# Substitutions in a nanobody designed against a helix-turn-helix protein

The target was a helix-turn-helix domain-containing protein from the Telluria group.

Target sequence: MEQNIPLVFGKVLRKLRLAAGLTQEELGFAADLQRKYISLLELGTQQPTLTSIVKLSVALKMRPGRILDMMDERELPAERDVGQ

Starting nanobody, numbered sequentially: QVQLVESGGGLVQPGGSLRLSCVDSRSSFSIPLMNWYRQAPGKERELVAALTSTGTTRYADSVKGRFTISRDNAKNTVYLQMRDLKPEDTAVYYCNLKDPARGPNNPWGQGTQVTVSS

Here is the predicted structure of the unmutated complex.
């Protein structure tokens, strides 16, 4: 996991929302969060709180930790890890 | 083939009541967003009621106090209880269940007709 956590989270969140077939308004309603907040998270202009991550995970029917794993998977090299 | 089935519509006099049902055999019983829409002739489909898996509801202003959305997890069924029906409630009613486990494709069913006339 690198710097730019808000940007990486926003990209993962947008991917998950679109895969679920939800608008930002629908995701916000399902997660008890405002649509504007969803937009800011997806743009990477705000870092999510832990509470927000849990609320989003319920609405997306996934474990909160899985969202974080997806952030880390995006930044891992495709090849083997050398020199650790 | 569409596997979402709405039922419970019919012809009713003003002031009457109906309960609509929605069953989707493809959906799990933990559905984050459950919607009822309606479409009157010549009009666009509009949201009537919505329910989240945590119990939060939302209603169109025109139906607040008269309609209630609910679910029965044991039957995996979503309901729309309609009371004090008015002629302007005449429409085809559609259920729409947003379940992330089934991906983005949540097609509409054929709907159920509600007709309110004297």
């Amino acid at each position: 996991m690198e710097q730019n956590i808000p940007l990486v989270f926003g990209k993962v969140l947008r991917k998950l929302r679109l895969a679920a077939g939800l608008t930002q308004e629908e995701l916000g309603f399902a997660a008890d969060l405002q649509r504007k907040y969803i937009s800011l998270l997806e743009l990477g202009t705000q870092q999510p709180t832990l509470t927000s991550i849990v609320k989003l995970s319920v609405a997306l029917k996934m474990r909160p930790g899985r969202i974080l794993d997806m952030m880390d998977e995006r930044e891992l090299p495709a090849e083997r890890d050398v020199g650790q | 083939q569409v596997q979402l089935v709405e039922s419970g519509g019919g012809l009713v006099q003003p002031g009457g009541s109906l309960r609509l049902s929605c069953v989707d055999s493809r959906s799990s019983f933990s559905i984050p967003l459950m919607n009822w829409y309606r479409q009157a002739p010549g009009k666009e489909r509009e949201l009537v009621a919505a329910l989240t898996s945590t119990g939060t509801t939302r209603y169109a202003d025109s139906v607040k106090g008269r309609f209630t959305i609910s679910r029965d997890n044991a039957k995996n069924t979503v309901y729309l209880q309609m009371r004090d029906l008015k002629p302007e409630d005449t429409a085809v009613y559609y259920c729409n269940l947003k379940d992330p486990a089934r991906g983005p494709n949540n097609p509409w069913g054929q709907g159920t007709q509600v007709t309110v006339s004297s």

All structures and changes in binding described here were predicted by computation, and none was checked experimentally.

## N35H, T54L, D99P and P104R

The first variant combined N35H (CDR1), T54L (CDR2), D99P and P104R (both CDR3). Binder D99 had formed a salt bridge with target K61, and P104 had rested on target A19, while N35 and T54 only grazed the target's E26 and V58, respectively. The variant ranked far lower than the starting design, and no reliable complex emerged. Proline cannot keep the salt bridge and restricts the backbone, either of which may have contributed.

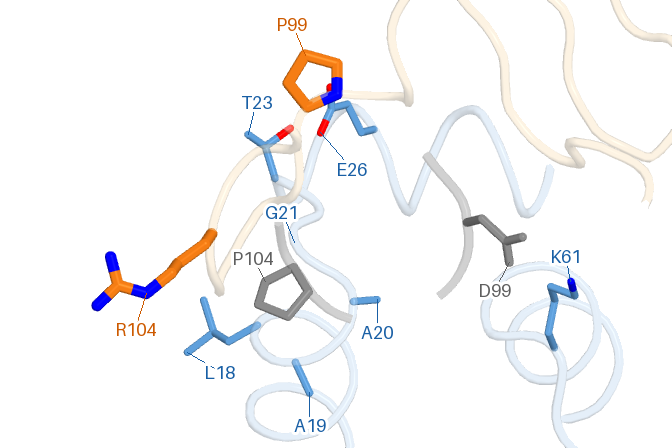
P104R and D99P, overlaid on the earlier pose near target A19 and K61, with old side chains gray, new ones orange and target residues blue. Only one of the repeated predictions is pictured each time, with dashes for its possible hydrogen bonds; a bond that most other predictions lack is treated as absent in the text.

## S28W, L51M, T56V and K98Q

Binder S28 (CDR1) had hydrogen-bonded to target K61. In CDR2, T56 lay against target F29, which L51 just brushed. K98 (CDR3) had hydrogen-bonded to the target's G21 backbone, packed on L22 and formed a salt bridge with E26. Predicted binding was much weaker, with no dependable pose. Glutamine lacks the charge to pair with E26, although the bulky W28 could also have interfered.

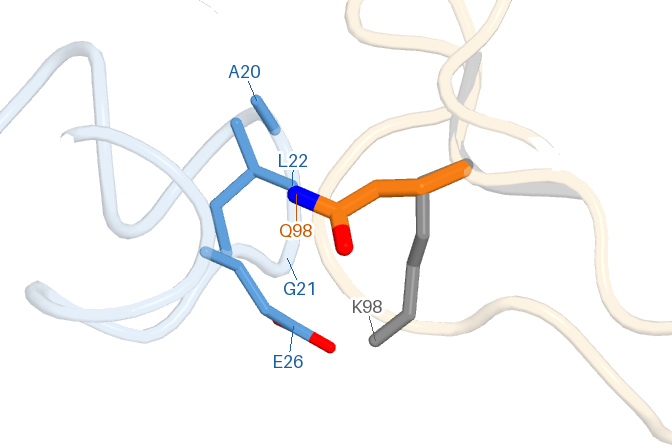
K98Q, overlaid on the earlier pose beside target G21, L22 and E26.

## F29S and K98I

This variant replaced binder F29 (CDR1), which had no persistent target contact, and K98, the partner of target G21, L22 and E26. It came out far behind in the prediction and could not be placed confidently. K98I was the likelier cause, since isoleucine can supply neither the salt bridge nor a side-chain hydrogen bond.

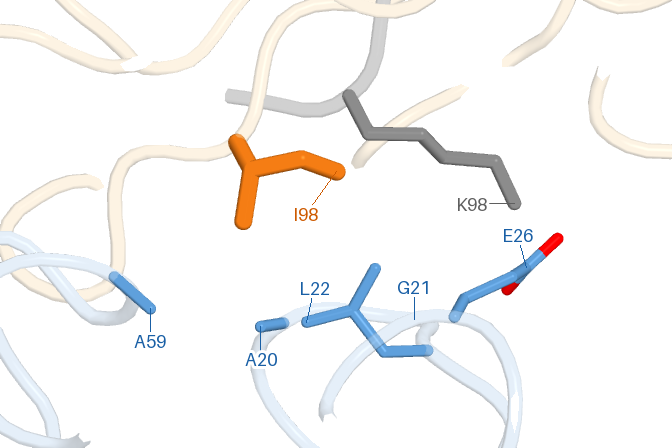
K98I beside target G21, L22 and E26.

## P32V, L33V and T52Y

In CDR1, binder P32 had packed against target A59 and K61, and L33 against target E26 and F29. T52 (CDR2) also touched that phenylalanine. The variant ranked higher and became the best design so far.

V32 now met target L22 and K61, V33 retained E26, and Y52 spanned E26 and F29. Binder N35 gained a hydrogen bond to E26, while T54 bonded to the target's F29 backbone and packed on A30. Binder A50 lost its contact with F29, D99 its salt bridge and P104 its contact with A19. The broad tyrosine ring may have covered this helical face better than threonine, but the substitutions were not tested separately.

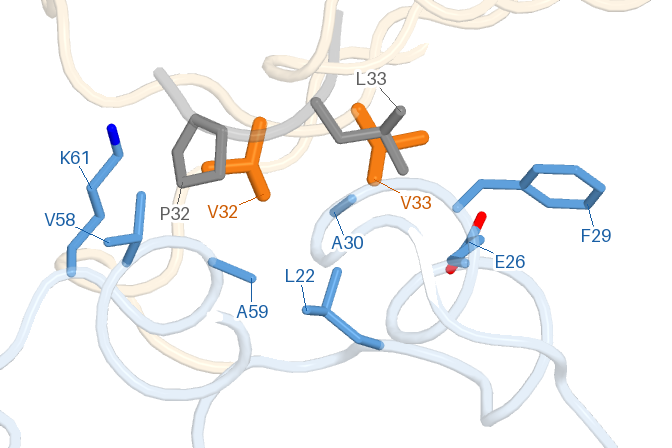
P32V and L33V near target L22, E26, F29 and K61.

## S30N and G103W

Binder S30 (CDR1) had rested against target K61, and G103 (CDR3) lay at the fringe of target A19 and A20. This variant was expected to be a weaker binder than the best design so far. N30 still touched K61 and W103 packed on A19, so the contacts did not explain the decline.

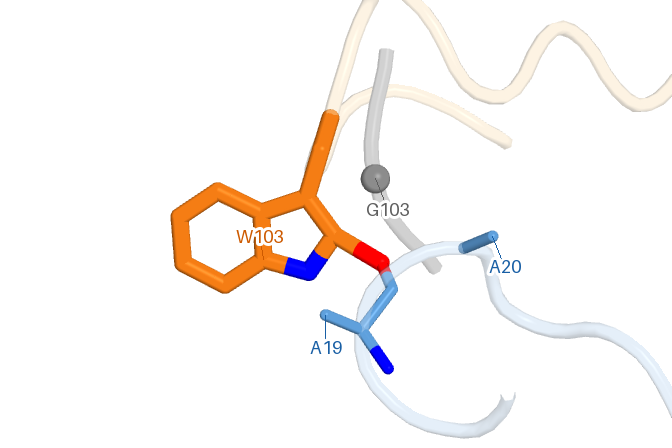
G103W beside target A19 and A20.

## V32I, Y52T, P104G and N106Y

Binder V32 had contacted target L22 and K61, and Y52 had covered target E26 and F29. In CDR3, P104 skimmed the target from L18 to G21, and N106 grazed A20. The variant ranked far lower, without a credible pose. Removing the tyrosine ring probably reduced packing, and glycine may have loosened CDR3.

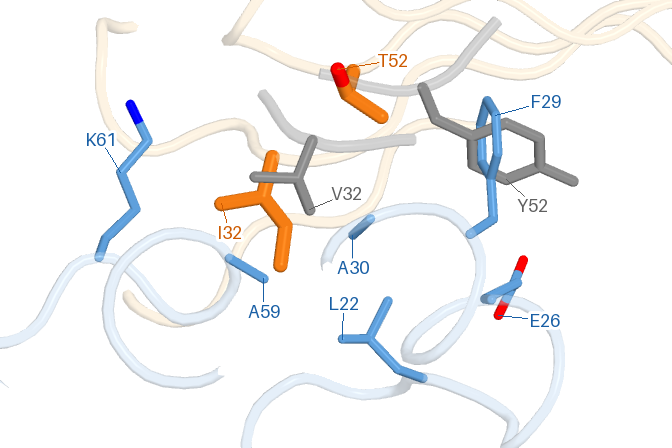
V32I and Y52T near target L22, E26, F29 and K61.

## T56W and N106S

Binder T56 had packed against target F29, whereas N106 hardly reached target A20. Predicted binding was stronger, and both substitutions were carried forward. W56 kept the F29 contact and added a hydrogen bond to target D32, while S106 made no lasting contact. Tryptophan offers both an aromatic face and a hydrogen-bond donor, making it the more plausible, though unproven, source of the gain.

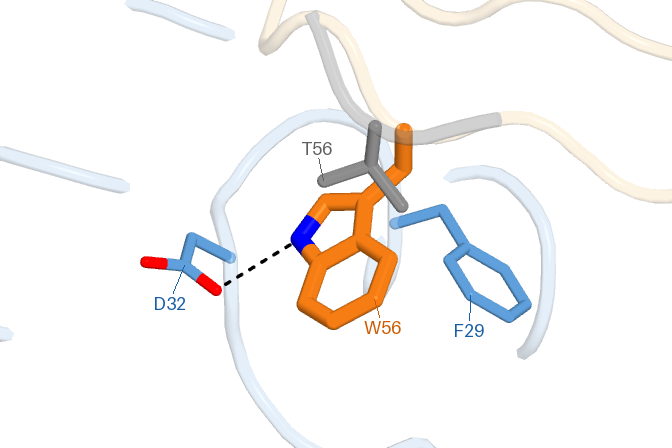
T56W beside target F29 and D32.

## V33N, R58F, K98Y and G103I

Binder V33 had packed on target E26, and R58 (CDR2) had paired with target E25 while lying against F29. K98 engaged the target's G21, L22 and E26, and G103 skirted A19 to G21. The variant fell far behind in the prediction and yielded no trustworthy complex. Aromatic rings replaced both positive charges facing the glutamates, a likely cost.

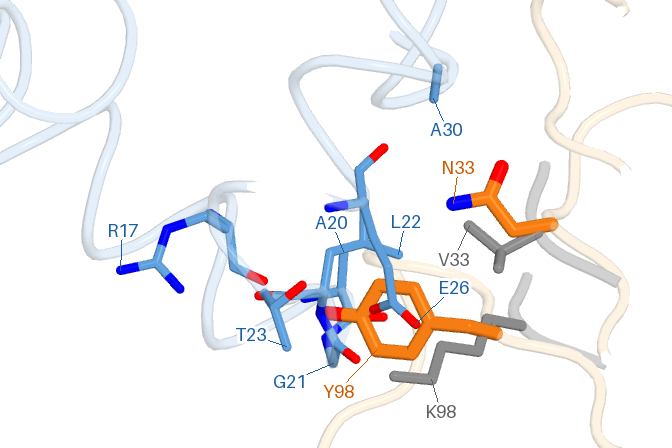
K98Y and V33N, overlaid on the earlier pose near target G21, L22 and E26.

## V32W, P100I and P104Q

Binder V32 had touched target L22 and K61. In CDR3, P100 sat against target A20, L60 and K61, and P104 against A19. A much weaker binder was expected, and its placement was uncertain. Tryptophan may have been too large for position 32, and losing both prolines may have altered the loop's shape.

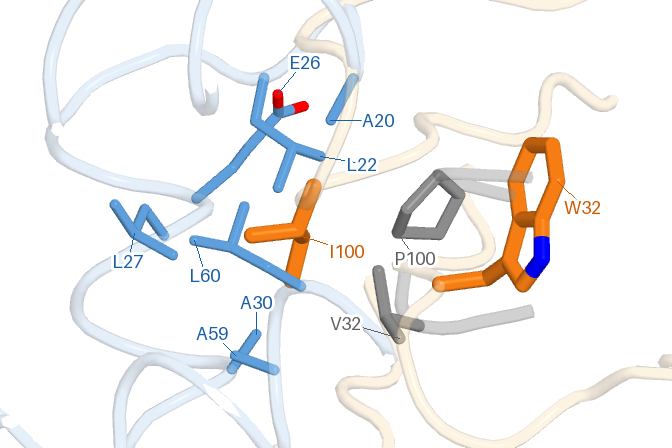
P100I and V32W, overlaid on the earlier pose near target A20, L22 and L60.

## F29Y, Y52S, T54N and G103S

Binder Y52 had covered target E26 and F29, and T54 had bonded to the target's F29 backbone and packed on A30. The binder's own F29 grazed target K61, and G103 grazed A19 to G21. The variant ranked far lower.

S52 kept only target F29, and N54 lost the hydrogen bond and scarcely reached A30. Y29 remained marginal, and S103 had no stable contact. New packing by binder V33 and A50 on target F29, and by W56 on D32, apparently did not offset the losses at positions 52 and 54.

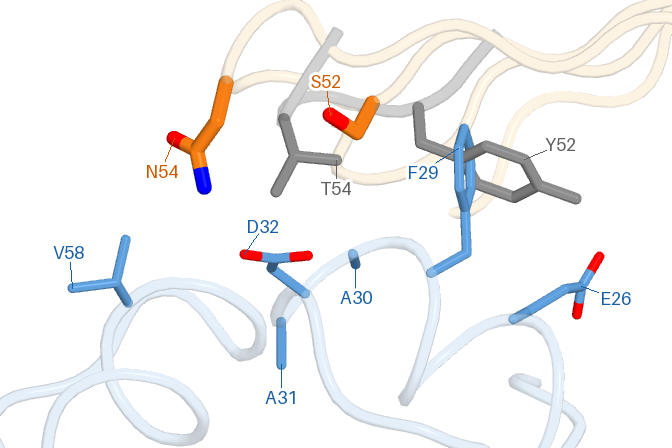
T54N and Y52S near target E26, F29 and A30.

## F29S, I31Y, R58K and R102Y

Binder R58 had formed a salt bridge with target E25 and packed on target F29. Binder F29 only brushed target K61, and neither I31 (CDR1) nor R102 (CDR3) made persistent contact. The variant came out ahead in the prediction and became the best design so far.

K58 kept the salt bridge and packed on E25 instead of F29. S29, Y31 and Y102 had no stable target contacts. Around target K61, binder S30 gained a backbone hydrogen bond and D99 gained packing and recovered its salt bridge, while V32 lost its packing. The loops may have settled differently, but no single substitution could be credited. The tolerance of F29S here further implicated K98I in their earlier pairing.

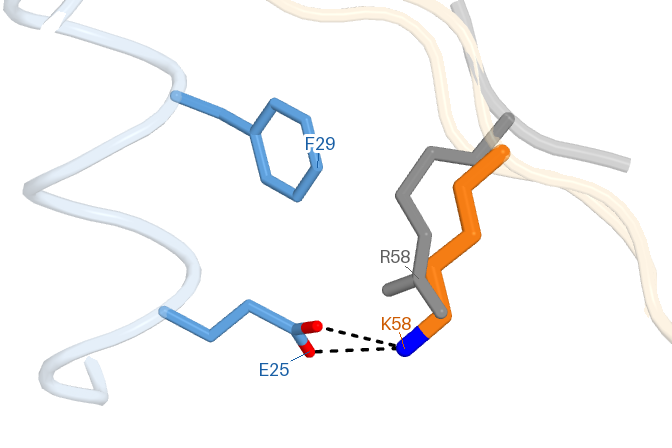
R58K beside target E25 and F29.

## K58L and D99E

Binder K58 and D99 had each packed against and formed a salt bridge with a target residue, E25 and K61 respectively. Predicted binding was far weaker, and no convincing pose was found. Leucine removed the charge facing E25, while glutamate kept the charge at position 99 but may have reached too far.

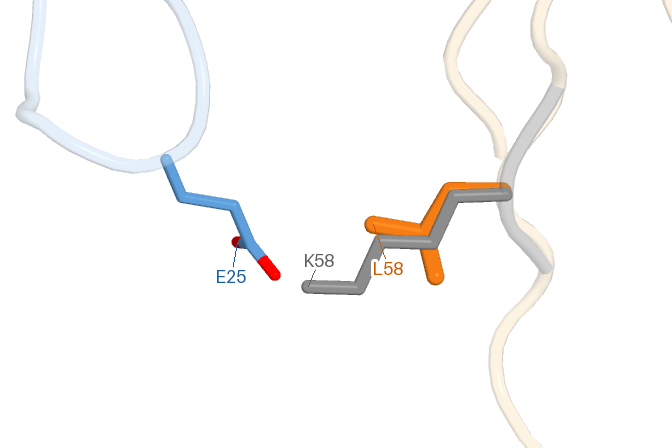
K58L, overlaid on the earlier pose beside target E25.

## V32I, K98R, P100F and P104K

Binder V32 now only skimmed target L22, A30, A59 and K61. K98 held the target's G21, L22 and E26, P100 met A20, L60 and K61, and P104 met A19. The variant ranked far lower and had no reliable placement. Arginine preserved the charge, so its bulkier tip, the loss of both prolines or crowding by the other larger side chains may have been responsible.

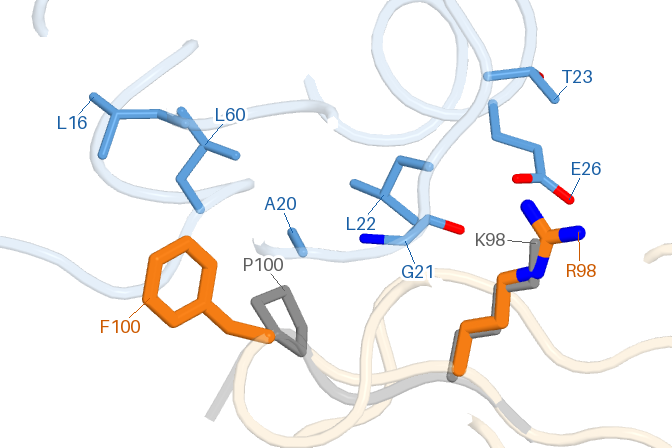
K98R and P100F, overlaid on the earlier pose near target A20, E26 and L60.

## Y52H, T54P and P104R

Binder Y52 had packed on target E26 and F29, and P104 on A19. T54 bonded to the target's F29 backbone and touched A30 and D32. The prediction put this variant far behind, with its pose unresolved. Proline cannot donate a hydrogen bond, and histidine's smaller ring probably covered less of the helix.

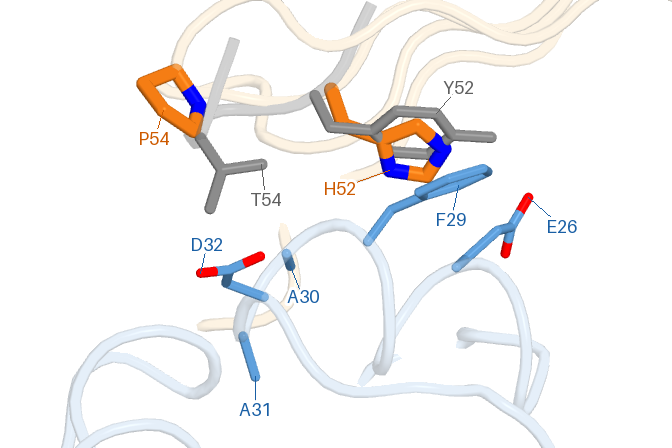
Y52H and T54P near target E26, F29, A30 and D32.

## Y52T, K58R and P104G

Two substitutions restored starting residues, replacing binder Y52, which covered target E26 and F29, and K58, which paired with E25. The third removed P104 from beside target A19. The variant was expected to bind much more weakly and gave no dependable complex. Arginine had paired with E25 before, so suspicion fell mainly on Y52T and P104G.

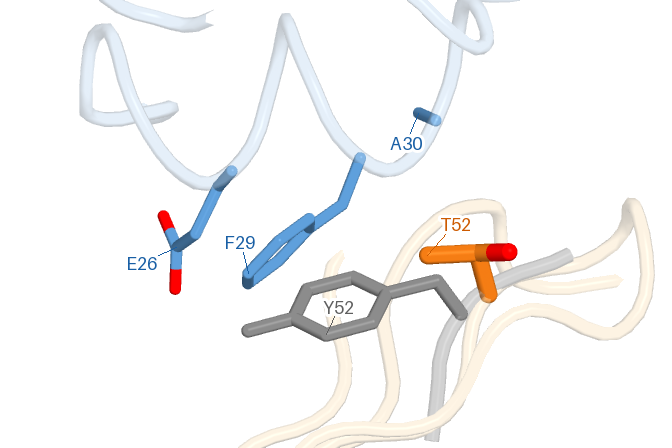
Y52T beside target E26, F29 and A30.

## V32A, Y52K and W56Y

Binder V32 had lightly touched target L22, A30, A59 and K61. Y52 lay on target E26 and F29, and W56 on F29 while bonding to D32. The variant ranked far lower.

A32 packed on target L22. K52 bonded to the target's F29 backbone and packed on F29 and A30, but left E26. Y56 barely reached F29 and lacked the D32 bond. Binder V33 and K58 gained packing on F29, whereas S30 lost its backbone bond to K61 and T54 lost its F29 bond and A30 contact. The new contacts seemingly could not replace those of the original aromatic pair.

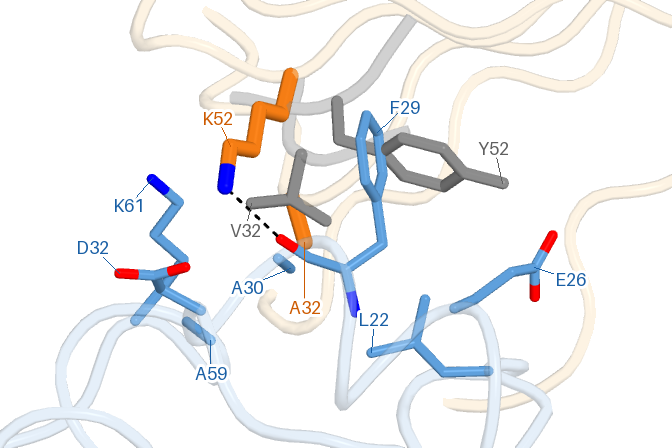
Y52K and V32A near target L22, E26, F29 and A30.

## V33K, K58H and P100T

Binder V33 had rested on target E26, K58 had paired with E25, and P100 had packed on A20, L60 and K61. Predicted binding dropped sharply, leaving no credible pose. Histidine is mostly neutral and probably paired poorly with E25. K33 could have attracted E26, but may have crowded binder K98.

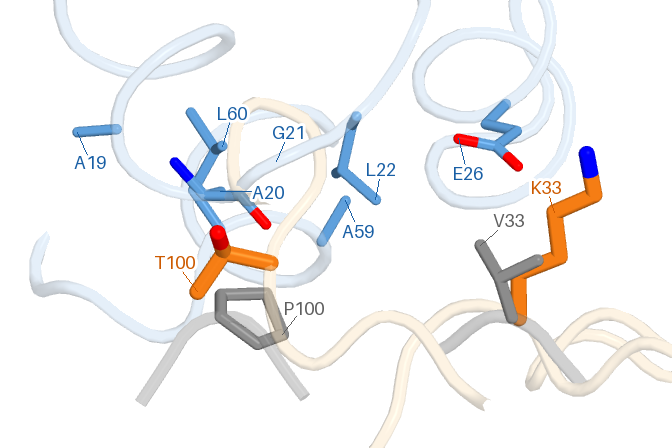
P100T and V33K, overlaid on the earlier pose near target A20, E26 and L60.

## Final design and target preferences

The best design overall carried F29S, I31Y, P32V, L33V, T52Y, T56W, R58K, R102Y and N106S. It ranked far higher than the starting design, and its interface was predicted with moderate confidence.

Final sequence: QVQLVESGGGLVQPGGSLRLSCVDSRSSSSYVVMNWYRQAPGKERELVAALYSTGWTKYADSVKGRFTISRDNAKNTVYLQMRDLKPEDTAVYYCNLKDPAYGPNSPWGQGTQVTVSS

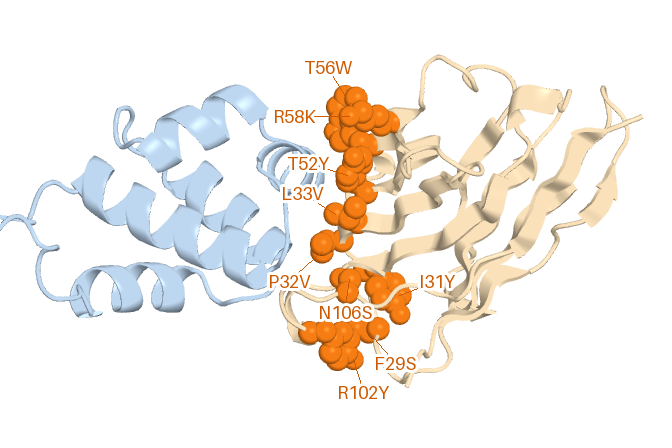
The final complex, with the target pale blue, the binder pale orange and side chains that differ from the start shown as orange spheres.

The predictions favored large aromatic side chains around target F29, with binder Y52 also covering E26 and W56 bonding to D32. Beside them, T54 bonded to the target backbone and a compact V33 packed on E26. They also favored complementary charges: lysine at binder position 98 for target E26, lysine or arginine at 58 for E25, and aspartate at 99 for K61, which binder S30 also hydrogen-bonded. Prolines at 100 and 104 fitted against the target's A19, A20 and L60.

The predictions disfavored variants that removed these charges, replaced K98, Y52, T54 or either proline, or enlarged V32. Because every variant combined substitutions, these preferences were inferred from recurring patterns rather than established one residue at a time.